The target was a ricin B lectin domain-containing protein from Xylaria.

Its sequence: MPQNDPLDGAIVSFINYGTGTALDLSEGSSRNETPIIGYKFHGHTNQQWRLQRVDSSTVWPTWKLINVASATVVDLYGGGSNNGNPIIGQVNQADNMNQLWYLVSADPLGRVVKIQNIRTGTYVNLLDGSVADGTKVTGYAGSVQDKNSHQLWRVLHIN

Our starting minibinder: DEIDNLSDEEYEKLAQKLAKEAKEKSKAAGGDPFAQFPPPPAKDKKSQREHIEYLEEFLKYFQ

Folding the sequences together gives this model.
């Protein structure tokens, strides 16, 4: 086999660095346009994401983030680049850049990441950095160097 | 600055070199094997500079 990324197929939770809440597919629903939200960490499958590497031929890995509960993926609604653009669960679609993400290390040891859409360059952002369950997760502008905790996610390896 | 004068090809080679070094040093320091340093999607000189500076800042951590 070619040199596989050791993280291809890994299951993780993403824990917001500022709030300690998890990236959560609301109720684990497989319906298209299901909200992705911040929610108190409980470790059930709707807060677990399988990392699927998509770009086997490039130097810069890109990823689909597949919800363990639903098999749907993290999707930037409509590919919109505006702040507040919904981030949703959506059926997995080949060649859809709205569903492709860089996982950008925010610390030298790679324990915290920003999750960046490969088309828009915007980031998975916990709206207002709120700890409240059900807080919307949206696309939002940022940079690789900023310390905006709304866009910082600690990677918790499940297995 | 000299980063702004790089061609796109020169930027890509430098970014890949620095990212490889950062990943190797992170692994050697017991870092998460997940450490990844991809470029921002925008291809403008500002984005390229920010990417290189980010990589250099991380390499400086290991000195």
């Amino acid at each position: 086999m070619p040199q596989n990324d050791p993280l291809d197929g890994a299951i993780v939770s993403f824990i917001n660095y500022g709030t300690g809440t998890a990236l959560d597919l609301s109720e684990g629903s497989s319906r298209n346009e299901t909200p992705i939200i911040g929610y108190k960490f409980h470790g059930h499958t709707n807060q677990q994401w399988r990392l699927q590497r998509v770009d086997s031929s490039t130097v810069w890995p890109t990823w689909k983030l597949i919800n363990v509960a639903s098999a749907t993926v993290v999707d930037l609604y409509g590919g919109g680049s505006n702040n507040g653009n919904p981030i949703i669960g959506q059926v997995n679609q080949a060649d859809n850049m709205n569903q492709l993400w860089y996982l950008v290390s925010a610390d030298p040891l790679g324990r915290v990441v920003k999750i960046q859409n490969i088309r828009t360059g915007t980031y998975v952002n916990l709206l207002d950095g709120s700890v409240a369950d059900g807080t919307k997760v949206t696309g939002y502008a940022g940079s690789v160097q900023d310390k905006n905790s709304h866009q910082l996610w600690r990677v918790l390896h499940i297995n | 600055d000299e980063i702004d004068n790089l061609s796109d090809e020169e930027y890509e080679k430098l970014a890949q070199k620095l990212a490889k070094e950062a990943k190797e040093k992170s692994k050697a320091a017991g870092g998460d094997p997940f450490a990844q340093f991809p470029p921002p999607p925008a291809k403008d000189k500002k984005s390229q500079r920010e990417h290189i500076e980010y990589l250099e800042e991380f390499l400086k951590y290991f000195q």

All structures and binding outcomes here were computed predictions, with no experiment behind them.

## Trial 1

We began with the binder edits Q16->L, Q36->K and E50->W. Predicted affinity fell far below that of the starting design, our first template. Q16 had rested on target V59 and W60, while Q36 had hydrogen-bonded to target W63 and S105. The variant found no reliable binding position, so the cause stayed unclear.

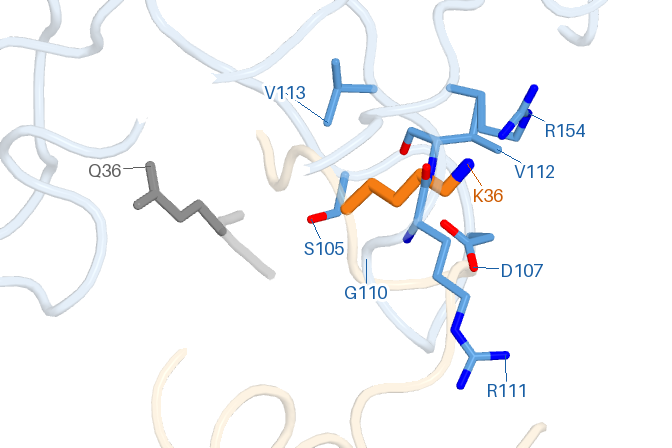
Q36->K laid onto the earlier pose, with the old side chain gray, the new one orange, and target residues including S105, D107 and R111 blue. Only one of the repeated predictions is pictured each time, with dashes for its possible hydrogen bonds; some don't hold up in repeat predictions, and the text doesn't count them.

## Trial 2

Following Q36->L and E50->L, predicted affinity turned out lower. Leucine 36 kept the backbone bonds to target S105 but lost contact with target P61 and W63. Position 50 remained peripheral, so the likelier cause was that leucine's side chain cannot hydrogen-bond.

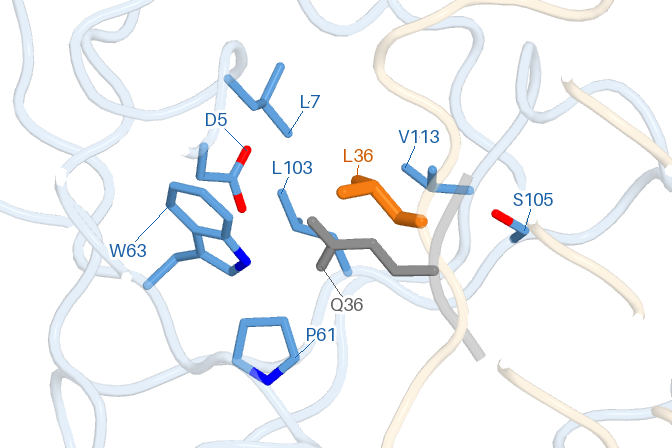
Q36->L beside target P61, W63 and S105.

## Trial 3

Carrying F34->L and A35->L, the modelled complex appeared more stable, and this became the template. L34 still nestled against the target's hydrophobic L7, L103 and V155, while L35 pressed on target S105 and G110, which alanine had only grazed. Either edit could have supplied the gain.

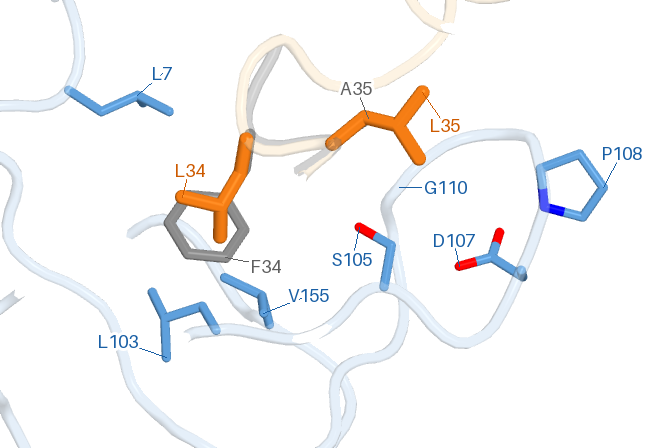
F34->L and A35->L among target L7, L103, S105 and G110.

## Trial 4

As for Y54->E, the binder was predicted to hold far more loosely. Glutamate gained a salt bridge to target K147 but gave up tyrosine's hydrogen bond to the target's S105 backbone. The charge pair apparently could not replace the long aromatic side chain and its hydroxyl.

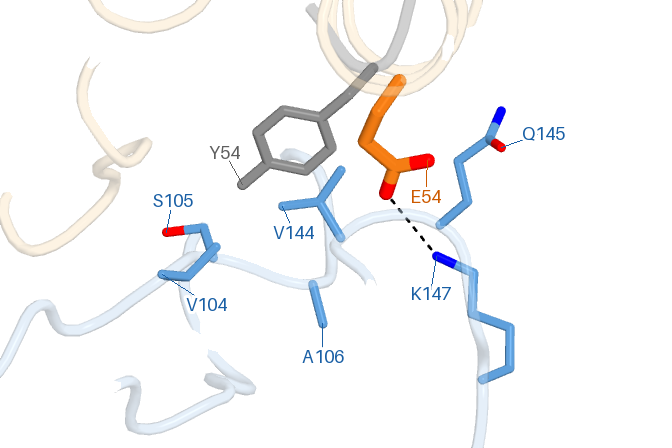
Y54->E near target S105, V144, Q145 and K147.

## Trial 5

P39->F with E50->Y probably left binding far weaker, the model suggested. P39 had lain against target W60, and the variant could not be placed with any certainty. A bulky ring may have disrupted the loop, though neither edit was tested alone.

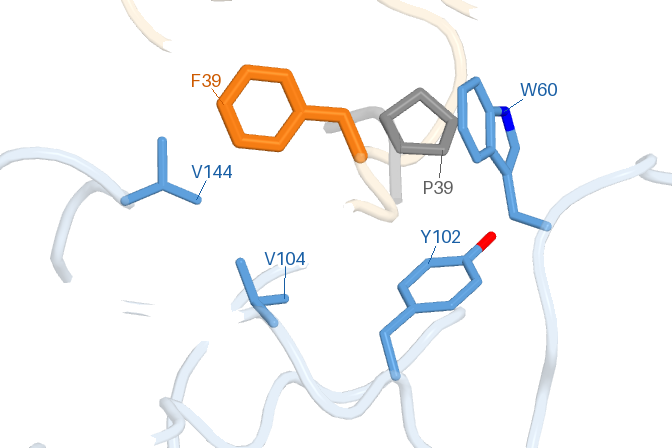
P39->F near target W60, Y102 and V104.

## Trial 6

P38->W brought a steep decline in predicted affinity. Proline had fitted against target Y102, L103 and V104, whereas tryptophan merely brushed target W60. Binder E12, A15 and A19 lost that residue too, suggesting that a poor fit in the loop displaced the first helix.

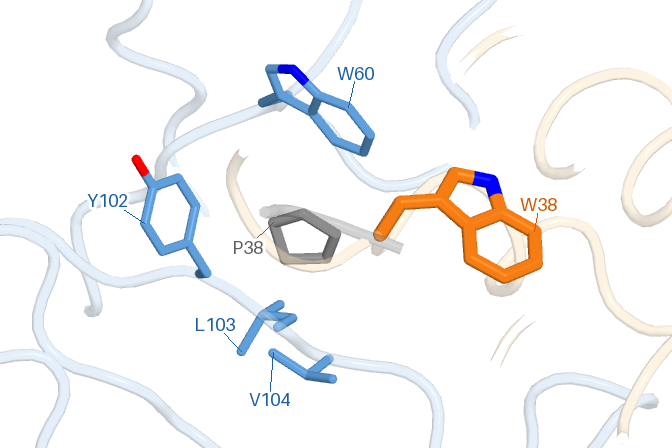
P38->W with target W60, Y102, L103 and V104.

## Trial 7

After G31->V, computed affinity came out much lower. Valine made contact with target L109, but binder S26 lost its hydrogen bond to target P108, and binder D32 lost those to target L109 and H157. This turn may have needed the backbone freedom of glycine.

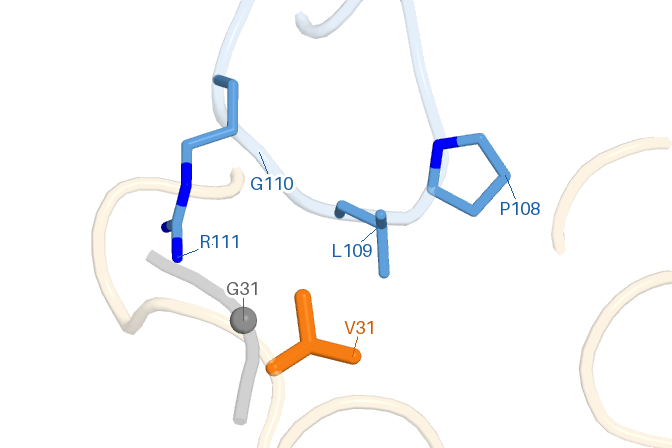
G31->V beside target P108, L109 and R111.

## Trial 8

With L34->S and Q36->N, the modelled complex looked far less stable than the template. Small, polar serine let go of target L103 and V155. Asparagine, a carbon shorter than glutamine, no longer reached target W63. Both losses plausibly mattered.

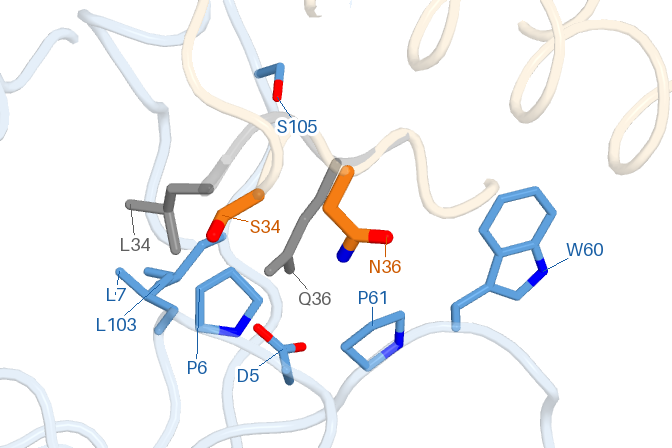
L34->S and Q36->N among target L7, P61, L103 and S105.

## Trial 9

For P33->S, the prediction was much looser binding. Proline had only skimmed target L7, and serine made no lasting contact. Elsewhere, binder P38 left target L103, and binder F62 left target L109. These modest changes did not readily explain so large a drop.

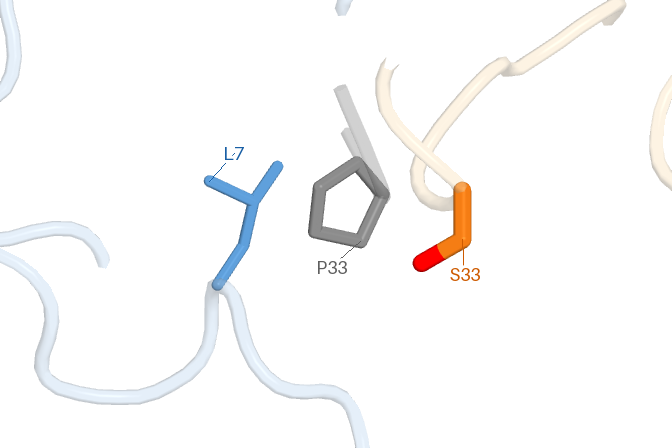
P33->S next to target L7.

## Trial 10

L34->K and Q36->E were expected to leave the binder holding far less tightly. Glutamate preserved the hydrogen bonds to target W63 and S105, while lysine lost target L103 and V155. That pointed toward position 34, where a charge would suit the hydrophobic patch poorly, without clearing glutamate.

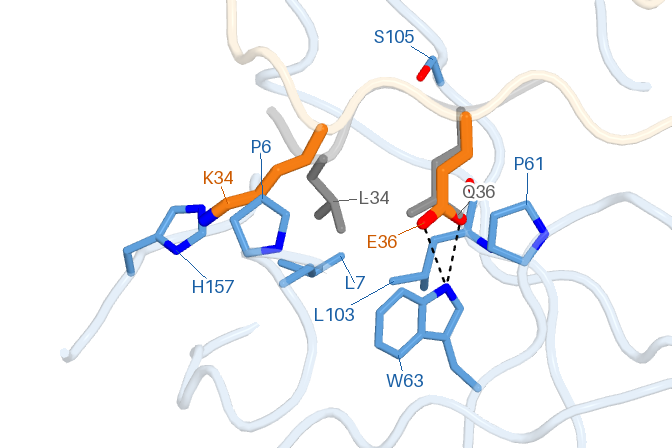
L34->K and Q36->E among target L7, W63, L103 and S105.

## Trial 11

F37->N produced no real departure in predicted affinity, so the template stayed. Both side chains only grazed target W60, and asparagine also brushed target S105. The aromatic ring seemed dispensable here.

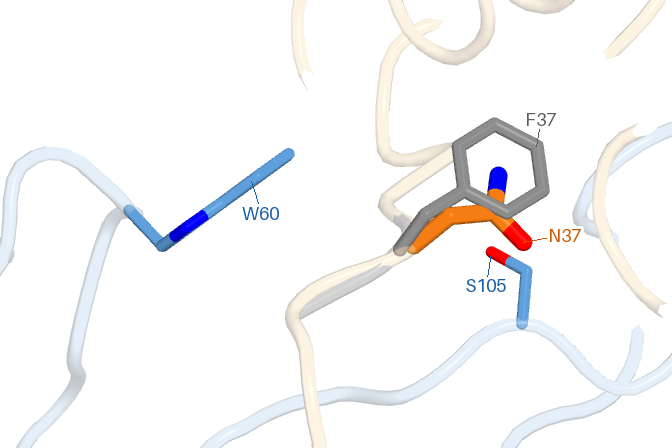
F37->N near target W60 and S105.

## Trial 12

Following E50->N, computed affinity was essentially unchanged, and the edit was not kept. Either residue scarcely met target Q145, suggesting that this charge contributed little.

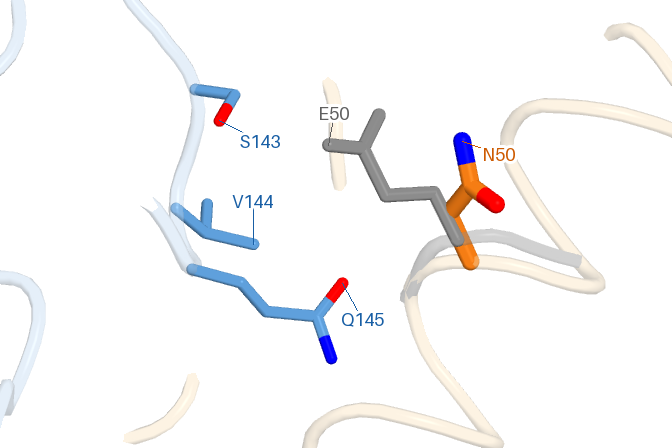
E50->N near target S143, V144 and Q145.

## Trial 13

Carrying P38->L and Y61->W, the predicted complex appeared much less stable. Position 61 still leaned on target P108, but leucine 38 traded target Y102, L103 and V104 for W60. As in trial 6, replacing this proline also cost first-helix contacts, making it the likelier cause.

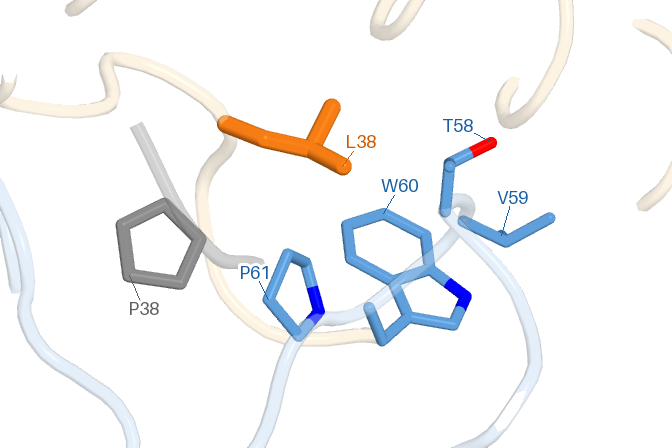
P38->L near target V59, W60 and P61, with the old binder laid onto the new pose.

## Trial 14

With F58->I, the binder was predicted to hold more tightly, and it became the template. Isoleucine kept target D107 and P108 while releasing S105 and A106. Meanwhile, binder F37, P38 and P41 settled onto target S105, W60 and I118, respectively. Perhaps the smaller hydrophobic side chain let the loop seat better.

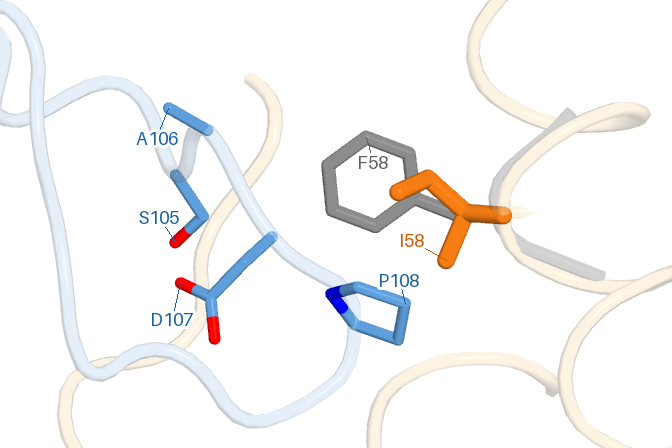
F58->I alongside target S105, A106, D107 and P108.

## Trial 15

E12->S, E53->W and Y61->E probably left binding much weaker, going by the prediction. Serine lost the hydrogen bond to target W60, and position 53 stayed marginal. Binder positions 61 and 62 both lost target L109, so a charge may have been unwelcome on that nonpolar surface.

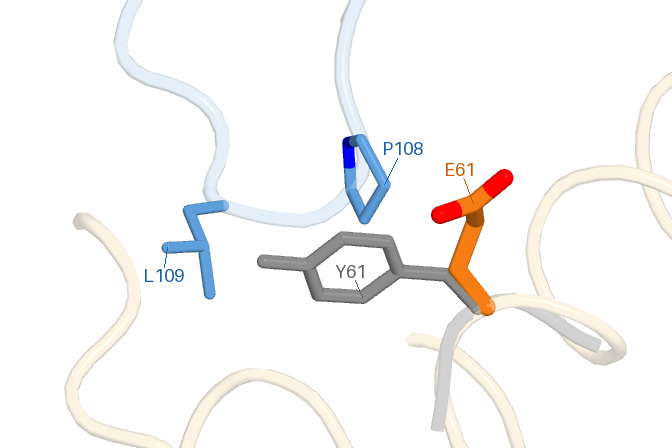
Y61->E beside target P108 and L109.

## Trial 16

L35->A, P39->G and Q63->E improved predicted affinity, and all entered the template. The smaller residues at 35 and 39 touched the target only lightly, and position 63 still made no steady contact. Binder P41 gained target R119, while binder E12 exchanged its bond to target W60 for contact with target V59. The loop may have relaxed, but no single edit could take the credit.

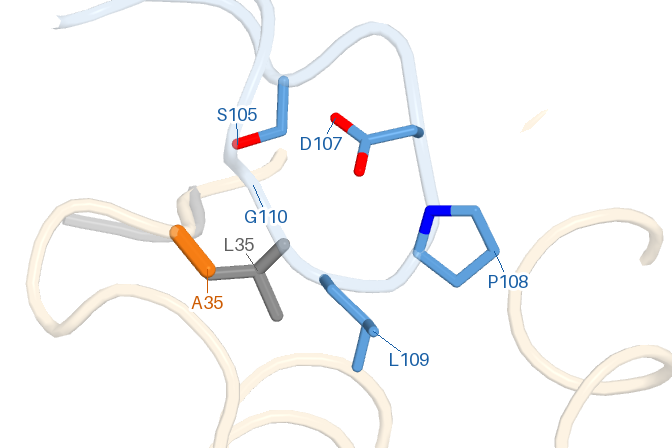
L35->A near target S105, L109 and G110.

## Trial 17

After P33->K, modelled affinity turned out about the same, and the template stood. Lysine lay against target L7 as proline had, perhaps through its hydrocarbon stem, which the serine of trial 9 lacked. Proline itself was apparently not required in this template.

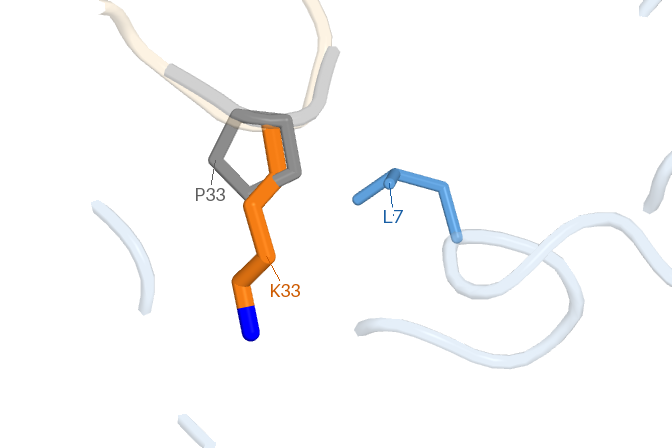
P33->K next to target L7.

## Trial 18

With Q36->L, E53->T and I58->N, the computed complex looked far less stable. Leucine lost the hydrogen bonds to target W63 and S105, asparagine set a polar group against target P108, and position 53 remained peripheral. The edits at 36 and 58 were both plausible causes.

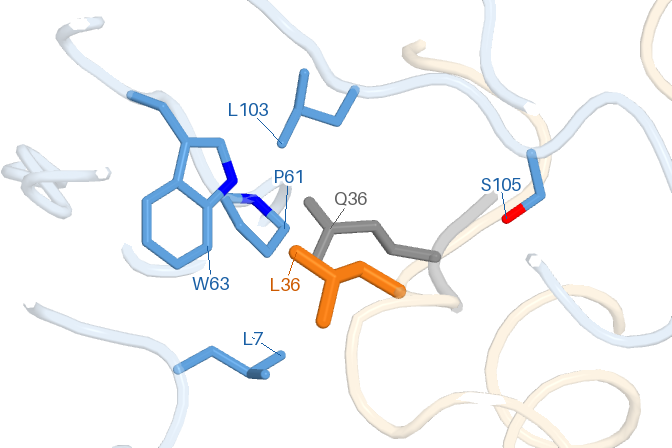
Q36->L among target L7, P61, W63 and S105.

## Trial 19

As for A15->I, Q36->M and P40->Y, predicted binding was far looser. Isoleucine stayed on target W60, and tyrosine gained packing against target Y102, Q116 and G121. However, methionine lost the hydrogen bond to target W63, and binder G30 lost its bond to target R111. The added packing apparently did not compensate.

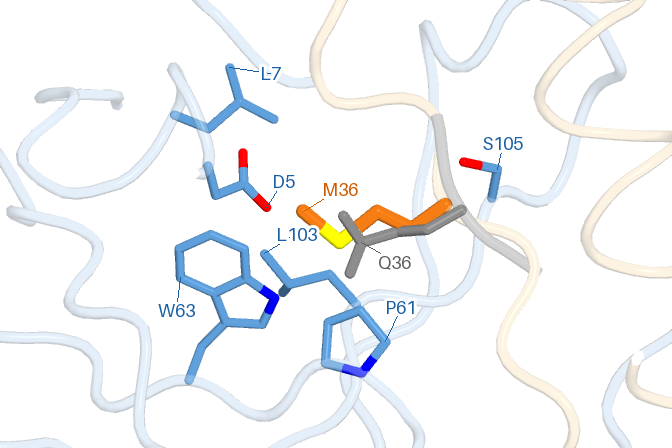
Q36->M among target W63, L103 and S105.

## The design and its lessons

The best design came from trial 16: DEIDNLSDEEYEKLAQKLAKEAKEKSKAAGGDPLAQFPGPPAKDKKSQREHIEYLEEILKYFE

It carried F34->L, P39->G, F58->I and Q63->E, with position 35 back to alanine. It was predicted to bind far better than the start, through a confidently modelled interface.

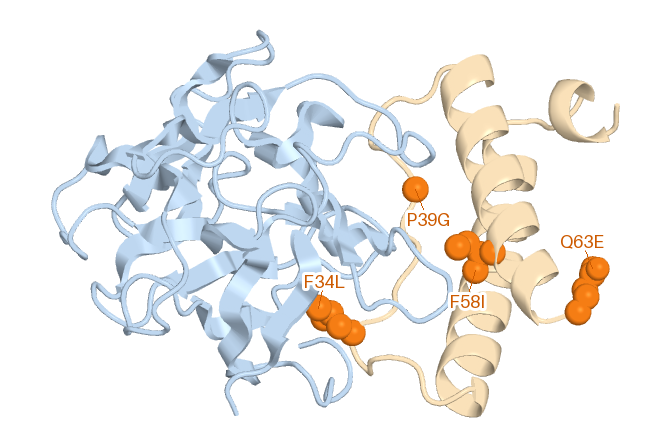
The final complex, with the target pale blue, the binder pale orange, and side chains differing from the start as orange spheres.

So what did this target want? In the binder's loop, the predictions favored a hydrophobic residue such as leucine at 34, against target L7, L103 and V155, along with glycine at 31 and proline at 38. They favored glutamine at 36, bonding to target W63 through its side chain and S105 through its backbone, although that position was never edited alone.

On the binder's helices, they favored tyrosine at 54, bonding to the target backbone, and isoleucine over phenylalanine at 58. The best design also kept A15, Q16 and A19 against target W60, and aromatic Y61 and F62 over the target's P108–L109 loop.

Binder positions 37 and 50 tolerated asparagine. The things to avoid, by these predictions, were larger residues at 31 or 38, serine at 33, glutamate at 54 and, less certainly, polar residues at 34. Extra contacts generally did not pay when they cost the loop its hydrogen bonds to the target.